The starting design was a 67-residue minibinder set against an ASCH domain-containing protein from Desulfovibrionaceae.

Target sequence: MKKERPLFMTLKTEHYMPFRSGEKRYEIRPYGARWNEETCRIGRLASVSHGYQKKGRLIRVVTDFKKISGSLLMEADKVAVKAIWGAEALEKEYALTYC

Starting design: NDANFLRGLSPDERESLRRSIREWIRRVRRNGSPEQRRRAFREMVRRLRALGGDEYADFFEREVRAQ

This is the structural model for those sequences.
């Protein structure tokens, strides 16, 4: 069935390498229709890709999921989301998908 | 044949999956009732069989026994 297909996550090199090394165990995305408890269901397989390369995929299992306010993120994550979405980033909610 | 997503994984990709499965098993065992754990394991077997056939269902069951 199509709902058994992996969650596809494409990461730029700077985010992919910490994932590959095990230094980083979660990905941060805007909480919403694409990133929520159902799409990031615990137990679902995830295919973590290094950009659009066919080599170097990490096939993982979603082990946890958190919906969290930007104001409650760890400091390094706050810096990252502000760099992407600006001053209002801390007022938004984020999906933290552990895999 | 869409059900063969896991077929042809490289050794490195398979090892990535193995490590992730081990972590997921640890979390299931820490955080669930016995019934919730059994349900979670059955669902994972079904999921892995759907994506990689009996080979990956067996692979999962071995990881469960090894922990």

The binder's first helix lay along the target strand that carries I59, R60, V61 and T63, touching it through S16, L17, S20, W24 and R27, while E13 formed a salt bridge with target R57. The second helix brought M44, R47, L48 and L51 against the target's G43 to L45 segment. In the binder's opening loop, F5, L6 and L9 covered target P6, L45 and I59. All structures and effects described here were computed from models of the interface, and none was measured.

## Variant 1: L17Y

L17Y was predicted to impair binding severely. In the first helix, L17 had rested against target L45 and I59, with a backbone hydrogen bond to I59. The tyrosine variant could not be placed reliably, so its contacts are unknown, but a large ring with a polar tip plausibly overfilled this hydrophobic site.

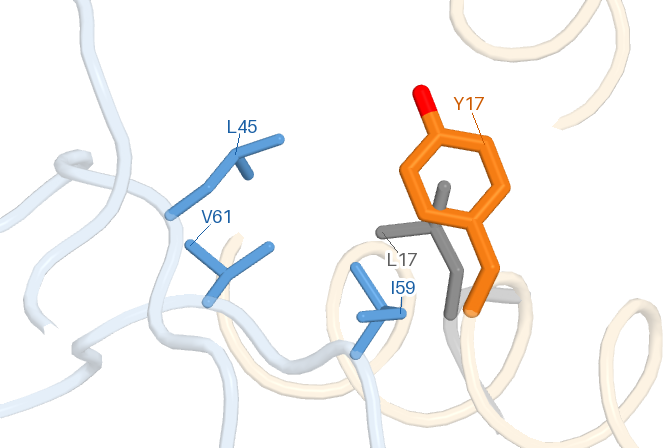
L17Y, overlaid on the earlier design's pose, is shown with target L45, I59 and V61 (old side chain gray, new one orange, target residues blue). Only one of the repeated predictions is pictured each time, with dashes for its possible hydrogen bonds; a bond that most other predictions lack is treated as absent in the text.

## Variant 2: R27D

With R27D, the design was expected to be a weaker binder. R27, farther along the first helix, had lain against target T63 and formed a salt bridge with target D64. The short aspartate only grazed T63, and the bridge was gone, as would be expected with acid facing acid.

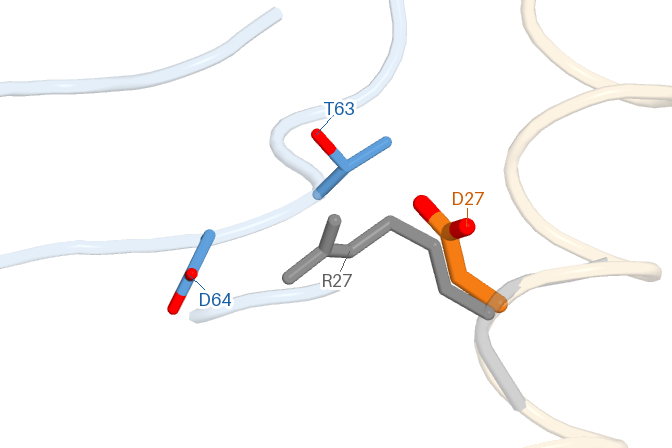
R27D is shown with target T63 and D64.

## Variant 3: F5E, S16M and W24N

Together, F5E, S16M and W24N were predicted to impair binding greatly. F5 had covered target P6 and I59, S16 had hydrogen-bonded to target R60 and the I59 backbone, and W24 had spanned target G43, V61 and T63. No dependable pose emerged. Two aromatic faces and a hydroxyl had been removed at once, so no single edit could be blamed.

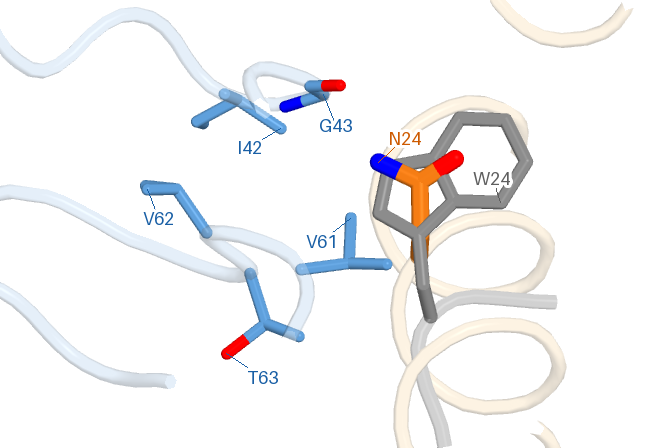
W24N is shown with target I42, G43, V61, V62 and T63.

## Variant 4: L17F

L17F was expected to make a much weaker binder. Phenylalanine still touched target I59 but lost leucine's contact with target L45 and the backbone hydrogen bond. The binder's F5, L6 and L9 also lost contacts. Since this ring has no hydroxyl, the two substitutions at position 17 point to size and shape as the likely problem.

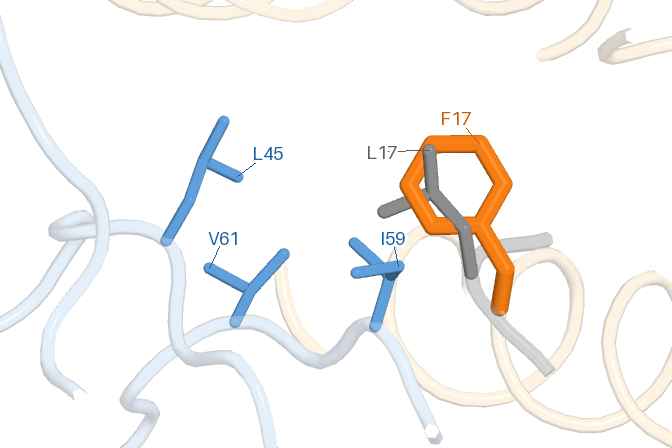
L17F is shown with target L45, I59 and V61.

## Variant 5: R47L

The prediction for R47L was impaired binding. From the second helix, R47 had formed a salt bridge with target E4, hydrogen-bonded to the target's G43 backbone and lain along G43 and R44. Leucine touched target E4 and L45 but could make neither polar bond, and its nonpolar contact apparently did not compensate.

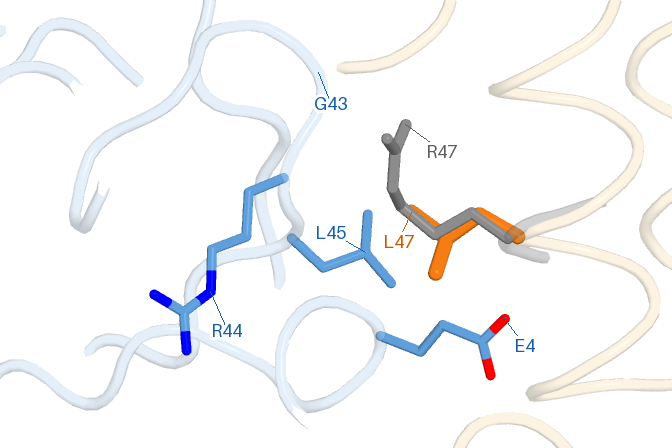
R47L is shown with target E4, G43, R44 and L45.

## Variant 6: D2S

D2S left predicted binding essentially unchanged. Near the binder's N-terminus, D2 had leaned against target R5, whereas serine made no lasting contact. That peripheral contact seemed to contribute little, and the starting sequence remained the working design.

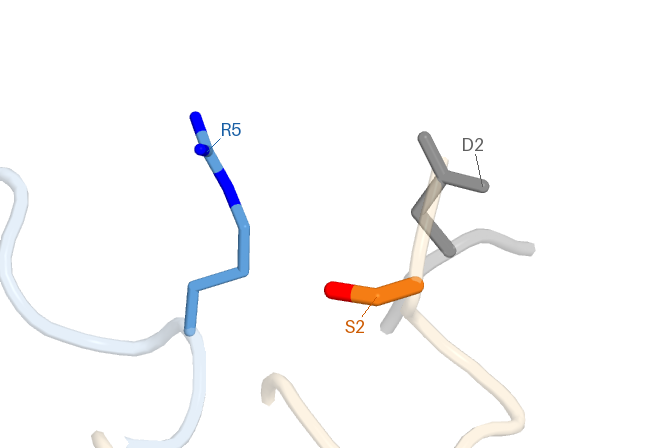
D2S is shown with target R5.

## Variant 7: R29M

R29M was predicted to improve binding and became part of the working design. Neither arginine nor methionine at this first-helix position touched the target steadily. Elsewhere, binder F5 gained contact with target S47 and binder E13 with target I59, while binder L6 lost target L45. Any benefit was presumably indirect, and the contacts do not establish its cause.

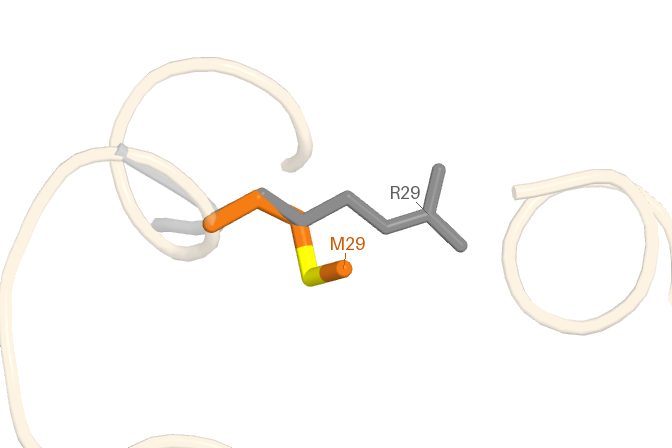
R29M is shown with no target residue close enough to be drawn.

## Variant 8: E13W

The E13W variant was expected to be a weaker binder than the working design. E13 had touched target R57 and I59 and paired its charge with R57. Tryptophan spread over target R20, G56, R57 and L58 and hydrogen-bonded to the G56 and R57 backbone. However, the salt bridge disappeared, as did binder S16's bond to the target's I59 backbone. The broader contact apparently counted for less than these specific pairings.

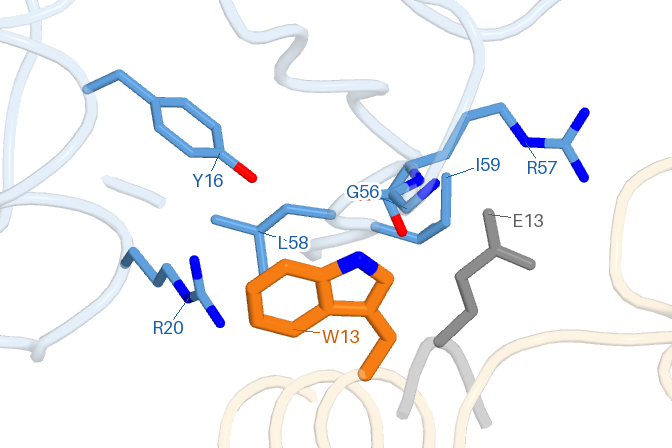
E13W is shown with target Y16, R20, G56, R57, L58 and I59.

## Variant 9: F5Y

F5Y was predicted to impair binding. The binder's F5 had nestled among target P6, F8, S47 and I59, but tyrosine retained only P6, and binder S16 again lost its bond to the target's I59 backbone. A hydroxyl needs both room and a hydrogen-bonding partner, and it probably kept the ring from settling into this largely nonpolar patch.

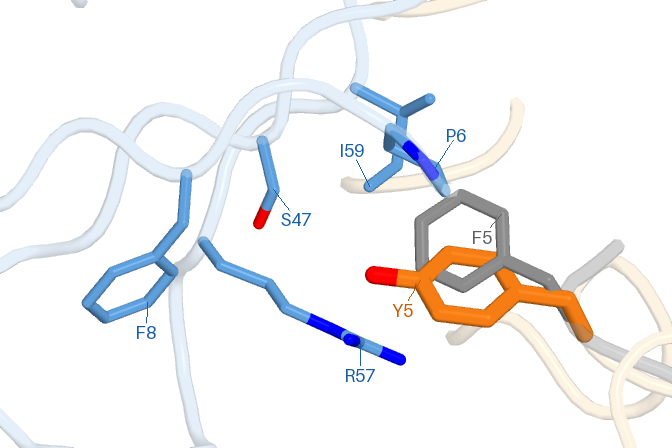
F5Y is shown with target P6, F8, S47, R57 and I59.

## Variant 10: L51F

L51F gave a design expected to be a stronger binder, and the edit was carried forward alongside R29M. In the second helix, L51 had touched target P6 and L45. Phenylalanine kept both and reached target K3 and R5, while contact with L45 was regained by binder L6 and lost by binder L48. This edge of the hydrophobic patch seemed to have room for a ring that covered more surface.

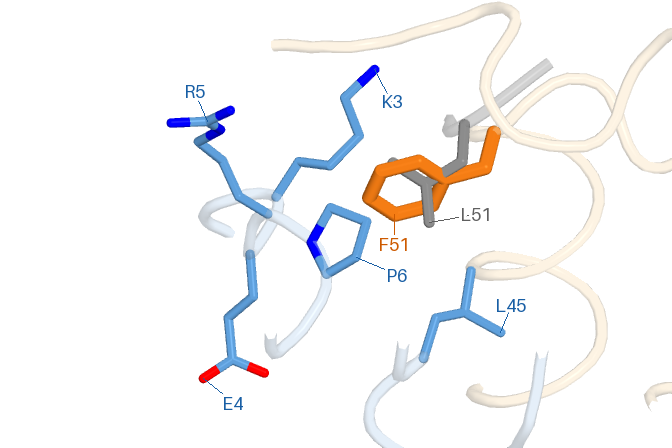
L51F is shown with target K3, E4, R5, P6 and L45.

## Variant 11: D12E, W24F and M44Q

In combination, D12E, W24F and M44Q were predicted to improve binding, and all three entered the working design. Binder position 12 made no steady contact with either side chain. F24 covered target G43, V61 and T63, as tryptophan had, and nearby binder V28 gained contact with target I42. Q44 kept methionine's contact with target G43 and added a hydrogen bond to its backbone. That bond may have helped, but the edits' separate contributions were not resolved.

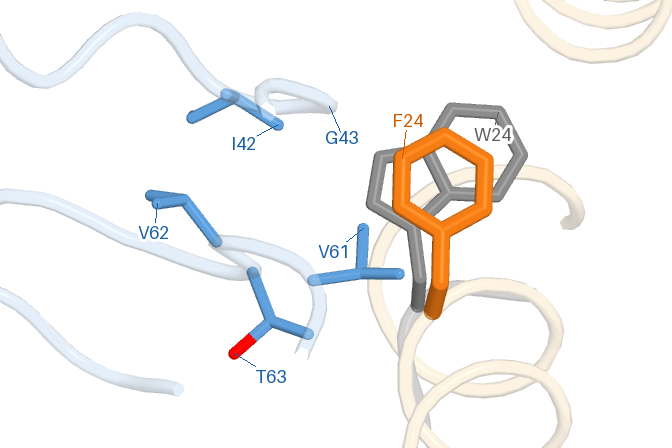
W24F is shown with target I42, G43, V61, V62 and T63.

## Variant 12: Q44H

Q44H was expected to yield a weaker binder. Histidine touched target V61 but gave up glutamine's contact and backbone hydrogen bond with target G43. Glycine leaves its backbone accessible, and a flexible amide could probably reach it more readily than a rigid imidazole ring.

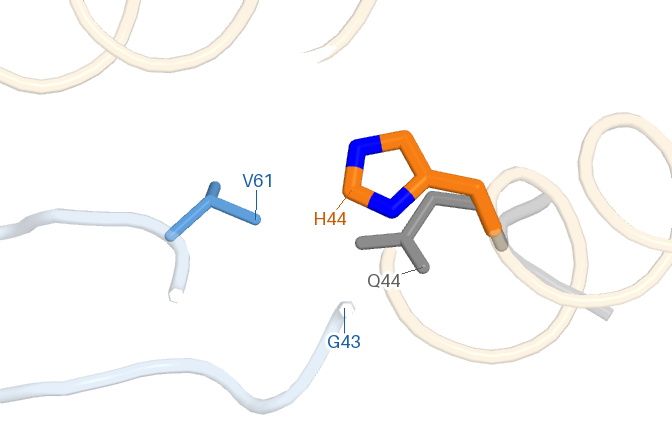
Q44H is shown with target G43 and V61.

## Variant 13: E13R

E13R was predicted to impair binding. Arginine hydrogen-bonded to the backbone of target K54, K55 and R57, but replaced the salt bridge with a positive charge close to R57. Binder F5 lost target F8 and S47, and binder S16 lost its bond to the target's I59 backbone. As with tryptophan, new backbone bonds did not seem to make up for removing the acid beside this basic loop.

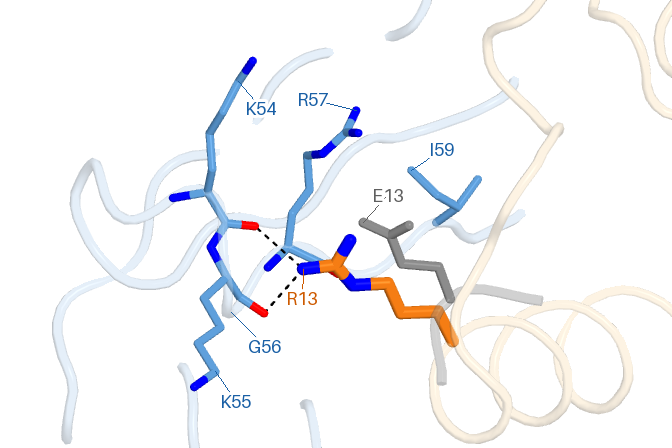
E13R is shown with target K54, K55, G56, R57 and I59.

## Variant 14: A3W

A weaker binder was expected from A3W. Neither alanine nor tryptophan at this position in the binder's opening loop held a steady contact with the target, so the contacts leave the result unexplained.

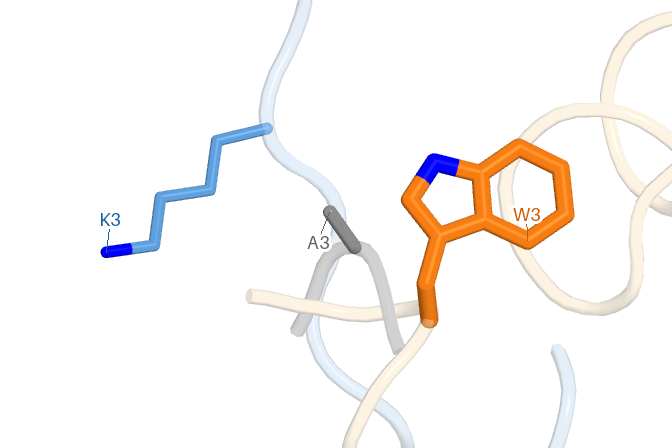
A3W is shown with target K3.

## Variant 15: F24S

Binding was predicted to be impaired by F24S. Where phenylalanine had spanned target G43, V61 and T63, serine reached only V61, and binder V28 lost target I42. Both tryptophan and phenylalanine had covered this surface, which suggests that it called for a broad side chain.

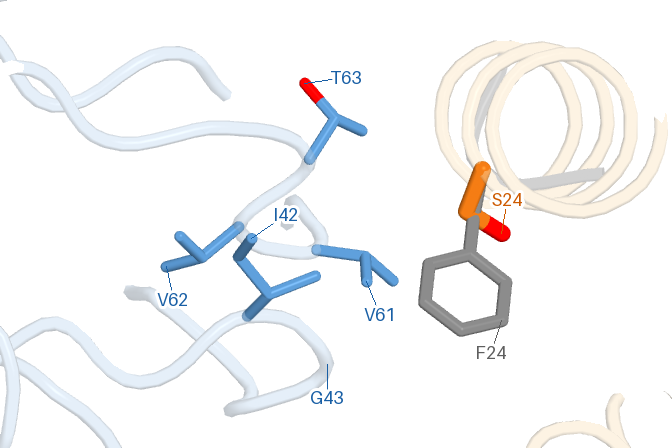
F24S is shown with target I42, G43, V61, V62 and T63.

## Variant 16: E23N

E23N made no appreciable difference to predicted binding and was not retained. In the first helix, E23 had rested against target T63. The shorter asparagine only brushed it, while binder R27 gained contact with T63, perhaps offsetting the loss.

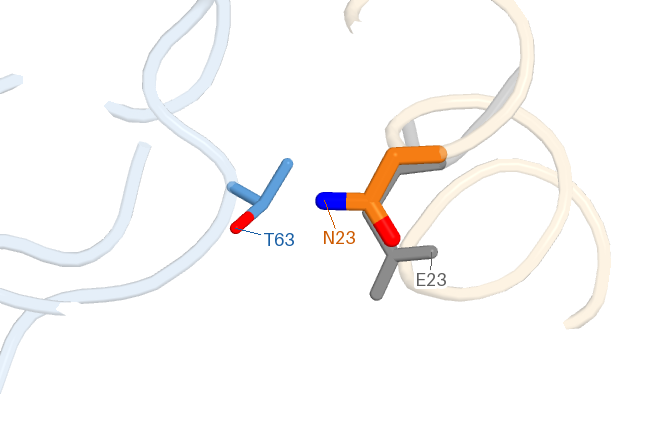
E23N is shown with target T63.

## The final design

The best design overall was variant 11, which carried D12E, W24F, R29M, M44Q and L51F. It had a confidently modelled interface and was expected to be a much stronger binder than the starting design.

Final design: NDANFLRGLSPEERESLRRSIREFIRRVMRNGSPEQRRRAFREQVRRLRAFGGDEYADFFEREVRAQ

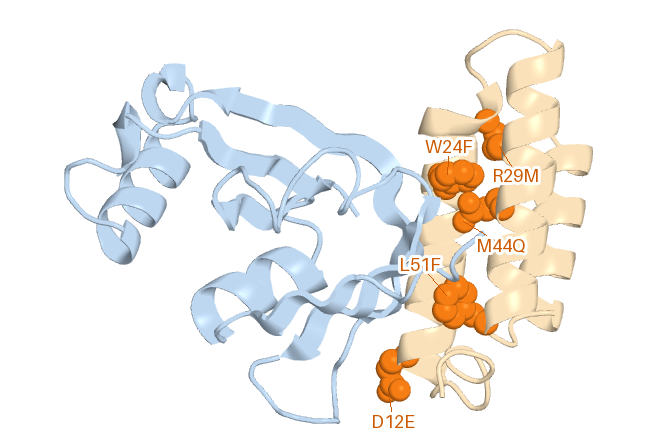
The final complex is shown with the target pale blue, the binder pale orange and the side chains that differ from the start as orange spheres.

## What the target wanted

The predictions favored nonpolar side chains of well-matched size over the target's P6, L45 and I59. On the binder, that meant leucine at position 17, phenylalanine rather than tyrosine at 5, and phenylalanine at 51, where there appeared to be more room. An aromatic ring at binder position 24 suited the surface formed by target G43, V61 and T63.

Around these contacts, the models favored specific polar partners: binder E13 for target R57, binder R47 for target E4 and the G43 backbone, and binder Q44 for that same backbone. Arginine was preferred to aspartate at binder position 27, near target D64. Binder S16 and S20 hydrogen-bonded to the target's I59 to V61 strand in both the starting and final designs, though neither was tested alone. Binder positions 2 and 23 tolerated the smaller polar residues tried, while methionine at 29 was favored without touching the target steadily.

The changes to avoid, by these predictions, were above all aromatic rings at binder position 17, followed by a small side chain at 24, histidine at 44, tryptophan at 3, and trading the salt bridges at 13 and 47 for other contacts.